Shaping an antibody against the superinfection exclusion protein

The starting design is an antibody Fv whose heavy chain (HC) and light chain (LC) both rest against the superinfection exclusion protein. Nothing was tested at the bench: the structures and all changes in binding are computed predictions.

Target: MKLRVWHIPQVPMKPFIVEVGSVEEGVRMMDALADYDAFQYDNNIKPDYCNANGLQMFDESLTDQDLEDMELDDRWIDWYSECQCYDDPREYLESLKEETTAA

Starting design: VH: QVQLVQSGAEVKKPGSSVKVSCKASGYGFRRSVIHWVRQAPGQGLEWMGEILIMNDRTDYNQRFKGRVTITADESTSTAYMELSSLRSEDTAVYYCARWNLLRGGRIGIWGQGTLVTVSS VL: DIVMTQTPLSLSVTPGQPASISCRSSQSVVNELGDNLLHWYLQKPGQSPQLLIYEASNRYSGVPDRFSGSGSGTDFTLKISRVEAEDVGVYYCMQDLDKPPTFGQGTKLEIK

Numbering runs sequentially along each chain, not by an antibody scheme, and residues without HC or LC belong to the target. HC Leu101 and HC Leu102, in CDR-H3, cover a hydrophobic patch of Trp6, Ile8, Val11 and Pro15. HC Tyr27, in CDR-H1, lies against Met70 and Leu72 and hydrogen bonds to Asp78. HC arginines pair with the acidic Glu71, Asp73 and Asp78, while LC Asp35 and LC Glu55 pair with Lys14.

Problem. I'm curious whether HC R103Q, HC G104P and LC L33Q leave the target bound more firmly than the starting design does.

Solution. Yes, more firmly, by prediction. In CDR-H3, HC Gln103 trades arginine's salt bridge with Asp73 for a hydrogen bond to the Glu71 backbone. HC Pro104 meets Met13 and Lys14 where glycine had no lasting contact, and may stiffen the loop. In CDR-L1, LC Gln33 keeps leucine's contact with Met13 and adds a hydrogen bond to the Lys14 backbone. Together these gains apparently outweigh polar contacts lost elsewhere, and this candidate becomes the working design.

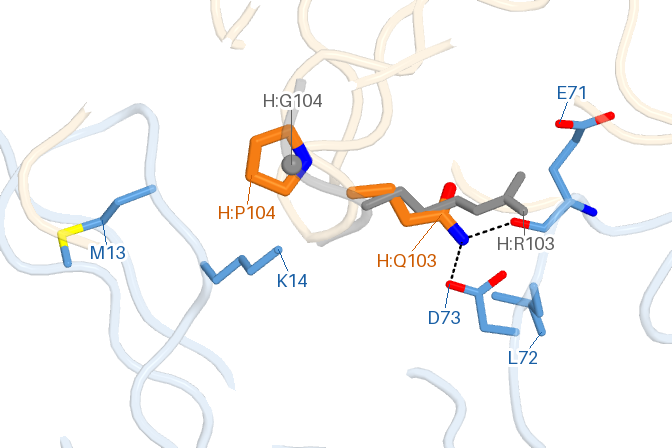
HC R103Q and HC G104P near Met13, Lys14, Glu71 and Asp73, with old side chains gray, new ones orange and target residues blue. These views use one predicted model apiece and draw its polar contacts as dashes; the discussion ignores those that don't recur across predictions.

Problem. Is the combination of HC N100Q, HC R106L and LC D96E harmful or helpful?

Solution. Harmful, the model suggests. HC Arg106 in CDR-H3 forms a salt bridge with Asp73 that leucine cannot, a likely source of the loss. The other swapped residues only graze Glu71 and Pro12, before and after.

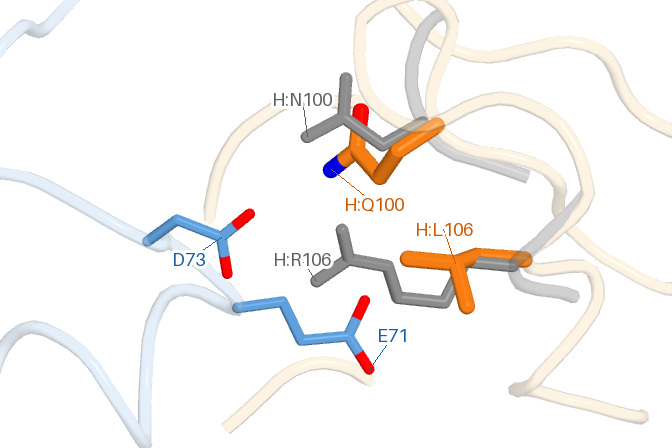
HC N100Q and HC R106L with Glu71 and Asp73.

Problem. What is the net effect on binding when the working design takes HC Y27F and HC L102H?

Solution. A large predicted loss. HC Tyr27 touches Met70, Leu72 and Ile77 and hydrogen bonds to the Asp78 backbone. Phenylalanine keeps none of this, suggesting that the hydroxyl holds the ring in place. HC His102 keeps Trp6 but exchanges Pro15 for a hydrogen bond to Gln56, and may share the blame.

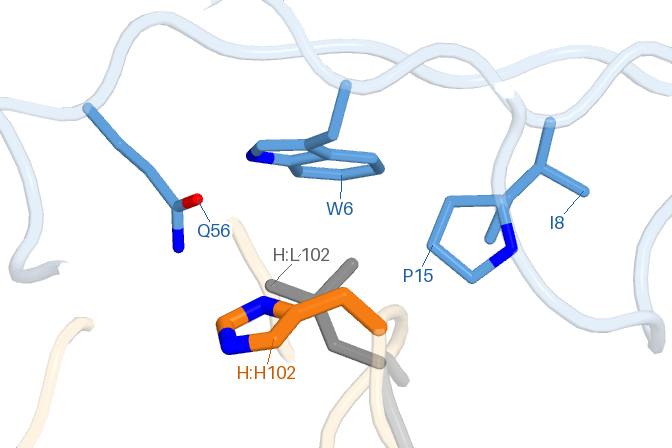
HC L102H with Trp6, Ile8, Pro15 and Gln56.

Problem. What consequence do HC R57F, LC E55D and LC S61K have for binding?

Solution. Essentially none is predicted. HC Phe57 rests on Cys50 as arginine did. In CDR-L2, the shorter LC Asp55 loses the salt bridge with Lys14, while LC Lys61 reaches farther than serine, bonding to the Glu68 backbone and pairing with Glu71. Loss and gain may cancel, and the swaps are not kept.

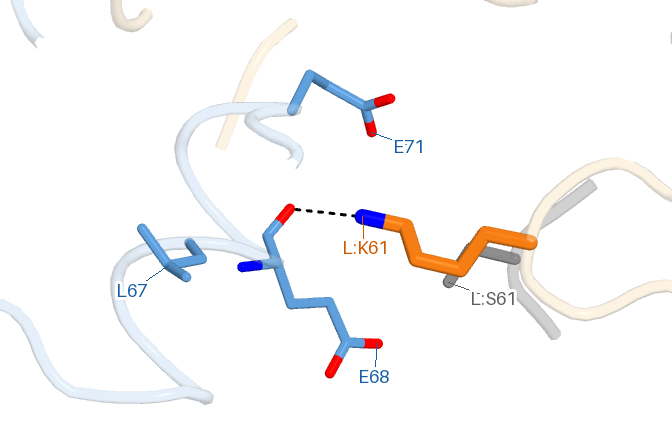
LC S61K with Leu67, Glu68 and Glu71.

Problem. Should HC Y27H and LC Y60F go into the affinity-maturation round?

Solution. No; they seem to undermine modelled binding. The smaller, more polar ring of HC His27 retains only Met70, and LC Phe60 lacks the hydroxyl that bonded to Glu71. Either loss could contribute.

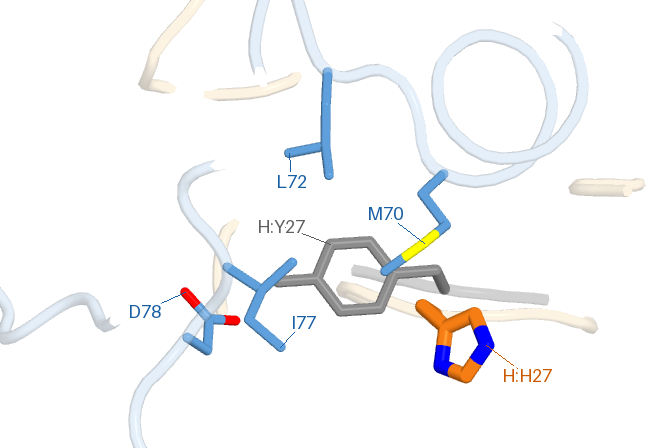
HC Y27H with Met70, Leu72, Ile77 and Asp78.

Problem. Do HC L52I and HC W99E leave the target bound more firmly than the working design does?

Solution. Yes, a firmer hold is predicted. In CDR-H2, HC Leu52 only brushed Ala52, whereas isoleucine, branched nearer the backbone, settles against Val11. HC Met54 also gains contact with Ala52. This nonpolar fit may be the benefit, since HC Glu99 gives up tryptophan's contact with Pro12, but neither swap is tried alone. Both enter the working design.

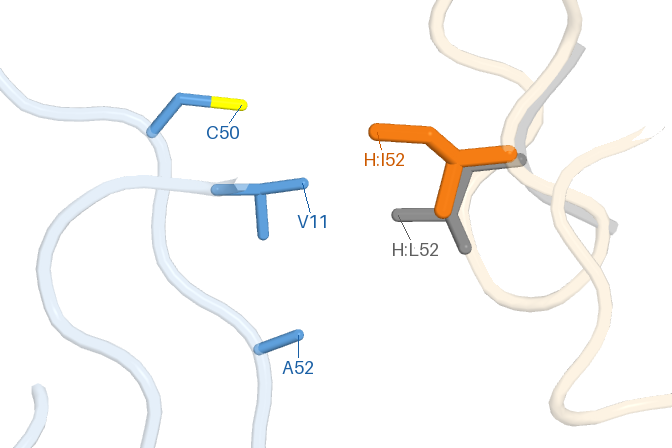
HC L52I with Val11, Cys50 and Ala52.

Problem. Are HC N100D, HC Q103R and LC L97V together harmful or helpful?

Solution. Neither, by prediction. HC Arg103 replaces a hydrogen bond to the Glu71 backbone with salt bridges to Asp73 and Asp74, which may barely repay the cost of displacing water. HC Asp100 remains peripheral, and LC position 97 stays clear of the target. The working design stands.

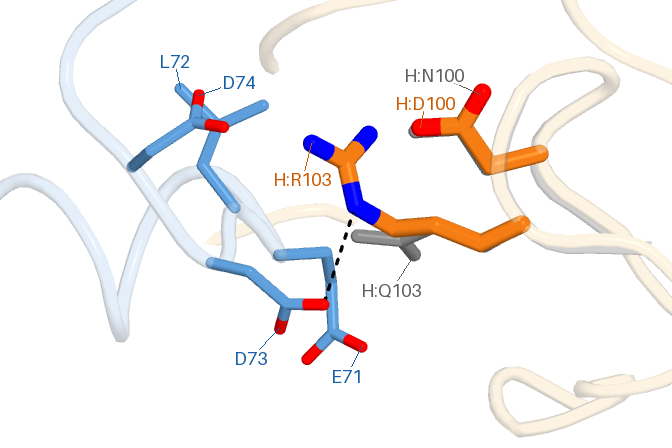
HC Q103R and HC N100D with Glu71, Leu72, Asp73 and Asp74.

Problem. What is the net effect of HC Y27K, HC R57K and HC L101I?

Solution. A net loss in computed binding. Flexible, charged HC Lys27 makes none of tyrosine's contacts, and HC Ile101 keeps Trp6 but loses Val11. HC Lys57 still meets Cys50, so the first two losses are the likelier causes.

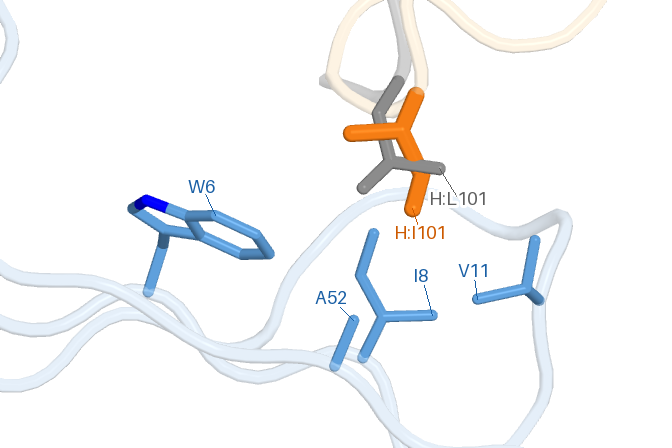
HC L101I with Trp6, Ile8, Val11 and Ala52.

Problem. What consequence do HC Y27R and HC R106T have?

Solution. Predicted binding becomes much weaker. HC Arg27 leaves tyrosine's site empty despite the acidic residues nearby, so charge seems a poor substitute for a fitted ring. HC Thr106 also forfeits the salt bridge with Asp73.

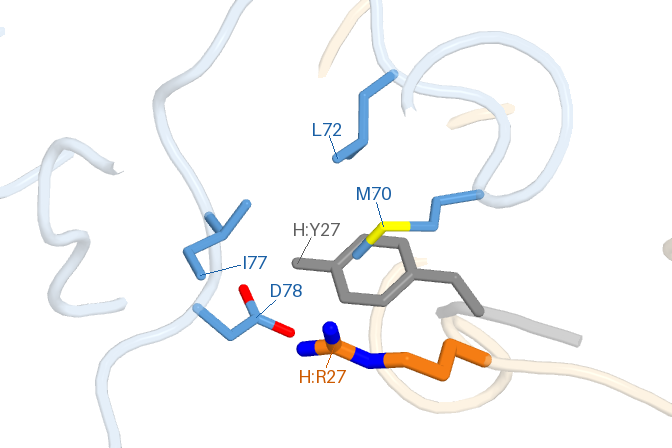
HC Y27R with Met70, Leu72, Ile77 and Asp78.

Problem. Should HC Y27N and HC L102F go forward into affinity maturation?

Solution. No; expected binding falls sharply. HC Asn27 is probably too short and polar to cover Met70, Leu72 and Ile77, and it loses the Asp78 bond too. Bulkier HC Phe102 stays on Trp6 but shifts from Pro15 to Gln56.

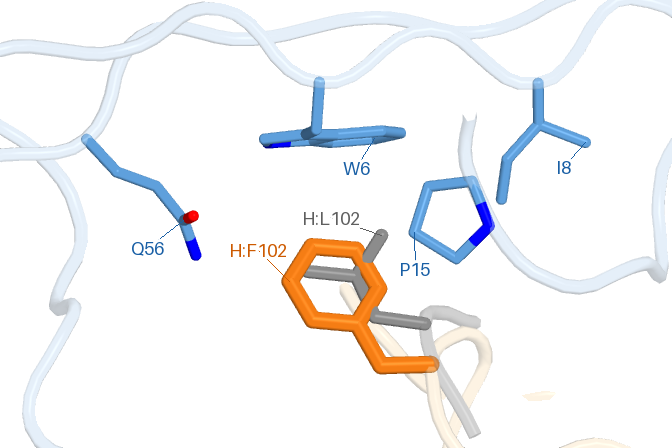
HC L102F with Trp6, Ile8, Pro15 and Gln56.

Problem. Would you expect HC Y27H with HC L101G to hold the target more firmly than the working design does?

Solution. No, far less firmly in the model. HC His27 touches Met70 and bonds to its backbone but misses tyrosine's other partners. HC Gly101 has no side chain to cover Trp6 and Val11. Two separate nonpolar patches are thus weakened, which may explain the size of the drop.

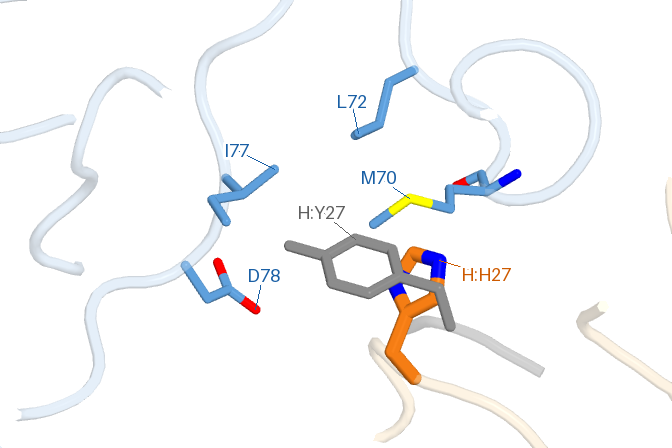
HC Y27H with Met70, Leu72, Ile77 and Asp78.

Problem. Is HC Y27Q with HC P104Y harmful or helpful?

Solution. Very harmful, according to the prediction. HC Gln27 can form hydrogen bonds yet keeps none of tyrosine's contacts, plausibly the main cost. HC Tyr104 touches Pro12 and Met13 in place of proline's Met13 and Lys14, and HC Leu101 slips off Trp6.

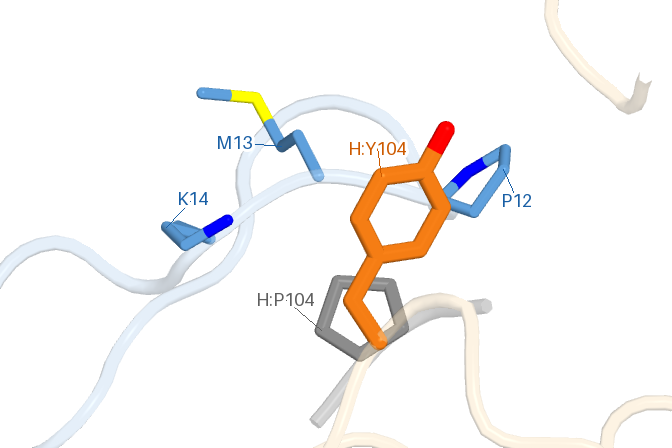
HC P104Y with Pro12, Met13 and Lys14.

Problem. What is the net effect of altering the working design with HC R31K and HC N100S?

Solution. No clear net effect is computed. In CDR-H1, HC Lys31 preserves the salt bridge with Asp78 and also touches Trp6, so either positive side chain seems to serve. HC Ser100 gives up only glancing contacts with Glu71 and Leu72. The candidate is set aside.

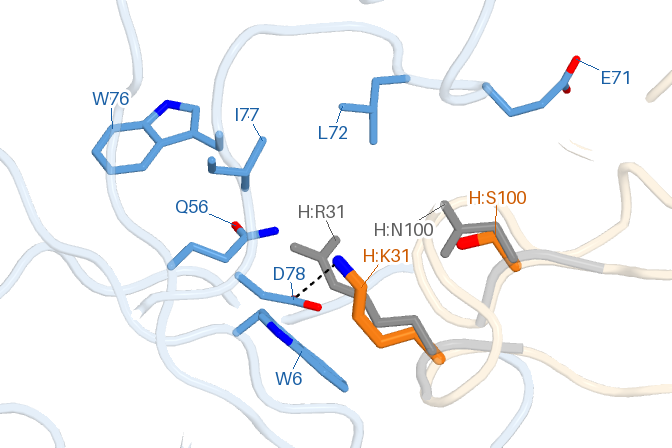
HC R31K and HC N100S with Trp6, Glu71, Leu72 and Asp78.

Problem. What do HC R57S and LC Y60R do to binding?

Solution. Predicted binding is about unchanged. Small HC Ser57 loses Cys50, while LC Arg60 turns a hydrogen bond with Glu71 into a salt bridge. The changes may offset each other or both be minor; neither is kept.

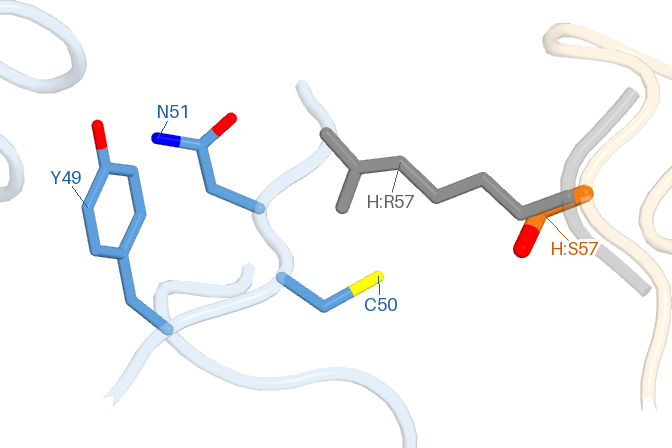
HC R57S with Tyr49, Cys50 and Asn51.

Problem. Do HC R98H and HC L102Q belong in the affinity-maturation round?

Solution. No; they are expected to weaken binding. HC His98 loses just a faint contact with Glu71, and HC Gln102 keeps Trp6 and Pro15 while adding a hydrogen bond to Gln56. These contacts do not readily explain the decline, though placing a polar amide on a hydrophobic patch may be costly.

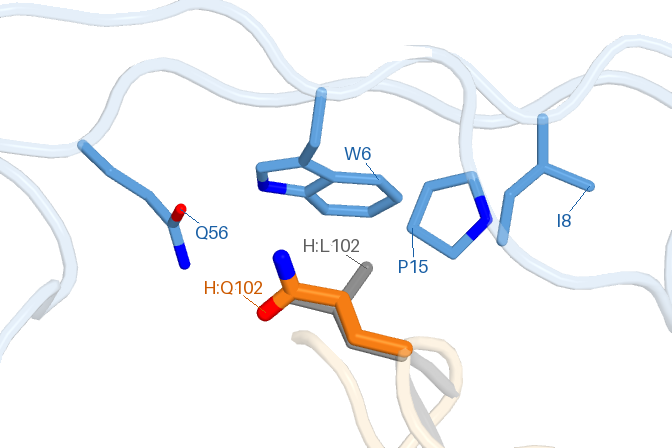
HC L102Q with Trp6, Ile8, Pro15 and Gln56.

Problem. I wonder whether HC N100D, HC Q103R and LC Y60H leave the target more firmly bound.

Solution. No, about as firmly in the model. HC Arg103 keeps the Glu71 backbone bond and adds salt bridges with Glu71 and Asp73, LC His60 loses its hydrogen bond to Glu71, and HC Asp100 stays marginal. Extra charge pairing again brings no evident gain, and the working design stands.

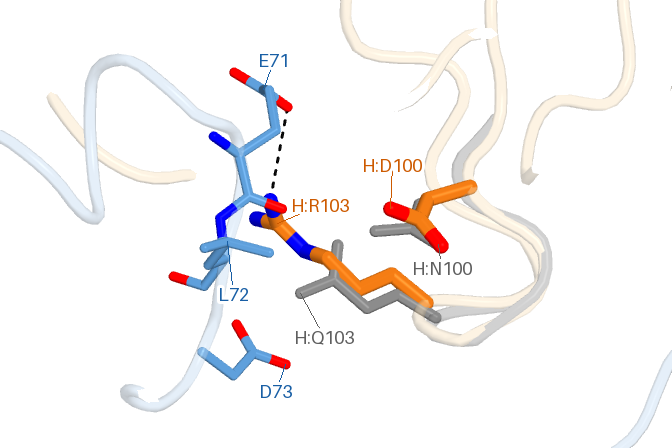
HC Q103R and HC N100D with Glu71, Leu72 and Asp73.

Problem. Is HC N55L with LC N58K harmful or helpful?

Solution. Helpful, the model suggests. In CDR-H2, HC Asn55 only skimmed Asn51, whereas leucine makes nonpolar contact with Ala52. LC Lys58 replaces a residue without lasting contact and brings a like charge near Lys14, which looks unfavorable. Leucine is therefore the more plausible contributor, though it is not tested alone. Both swaps join the working design, even as HC Leu102 loses Pro15 and HC Gln103 its bond to Glu71.

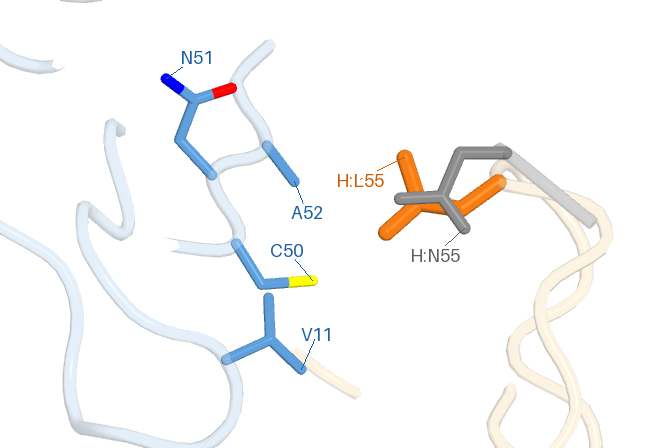
HC N55L with Val11, Cys50, Asn51 and Ala52.

Problem. What is the net effect on binding of HC R30Y and HC L101G?

Solution. A large net loss is predicted. HC position 30 makes no lasting contact with either side chain. HC Leu101, now lying against Ile8 and Val11, gives way to a glycine that scarcely reaches Ile8. The resulting gap, perhaps with a looser loop, is the likely cause.

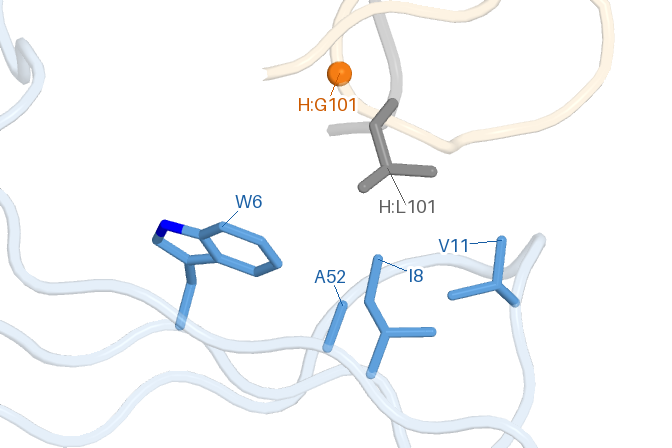
HC L101G with Trp6, Ile8, Val11 and Ala52.

The best design overall carries HC L52I, N55L, W99E, R103Q and G104P, with LC L33Q and N58K. It is predicted to bind far better than the starting design, and its interface is modelled with confidence.

Final design: VH: QVQLVQSGAEVKKPGSSVKVSCKASGYGFRRSVIHWVRQAPGQGLEWMGEIIIMLDRTDYNQRFKGRVTITADESTSTAYMELSSLRSEDTAVYYCARENLLQPGRIGIWGQGTLVTVSS VL: DIVMTQTPLSLSVTPGQPASISCRSSQSVVNEQGDNLLHWYLQKPGQSPQLLIYEASKRYSGVPDRFSGSGSGTDFTLKISRVEAEDVGVYYCMQDLDKPPTFGQGTKLEIK

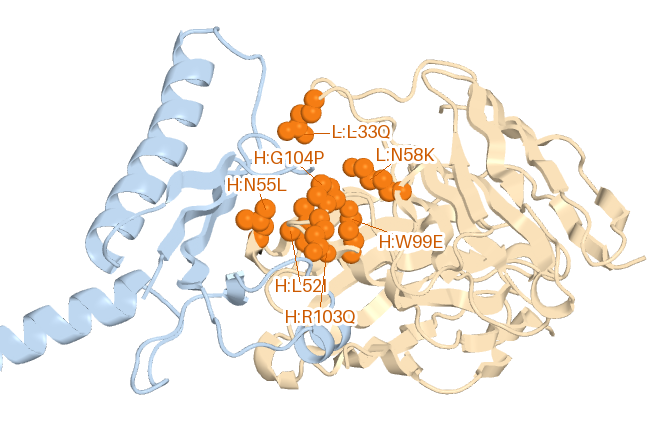
The final complex, with the target pale blue, the binder pale orange and side chains that differ from the start as orange spheres.

The predictions favor a binder that covers this target's nonpolar patches closely. They most consistently favor tyrosine at HC 27, with its ring against Met70, Leu72 and Ile77 and a hydrogen bond to the Asp78 backbone. They also favor leucines at HC 101 and 102, over Trp6, Ile8 and Val11. Every candidate replacing one of these three residues fares worse, though always alongside other swaps. The gains, also made in groups, come with aliphatic side chains at HC 52 and 55 beside Val11 and Ala52, and with HC Pro104 and LC Gln33 beside Met13 and Lys14.

Around this core, the predictions favor keeping positive side chains at HC 31 and 106, facing Asp78 and Asp73, while HC 57, HC 100 and LC 60 appear more tolerant. Extra salt bridges to the acidic stretch bring no clear predicted benefit. The changes to avoid are replacing HC Tyr27, even with phenylalanine, cutting HC Leu101 down to glycine, and making HC Leu102 polar or aromatic.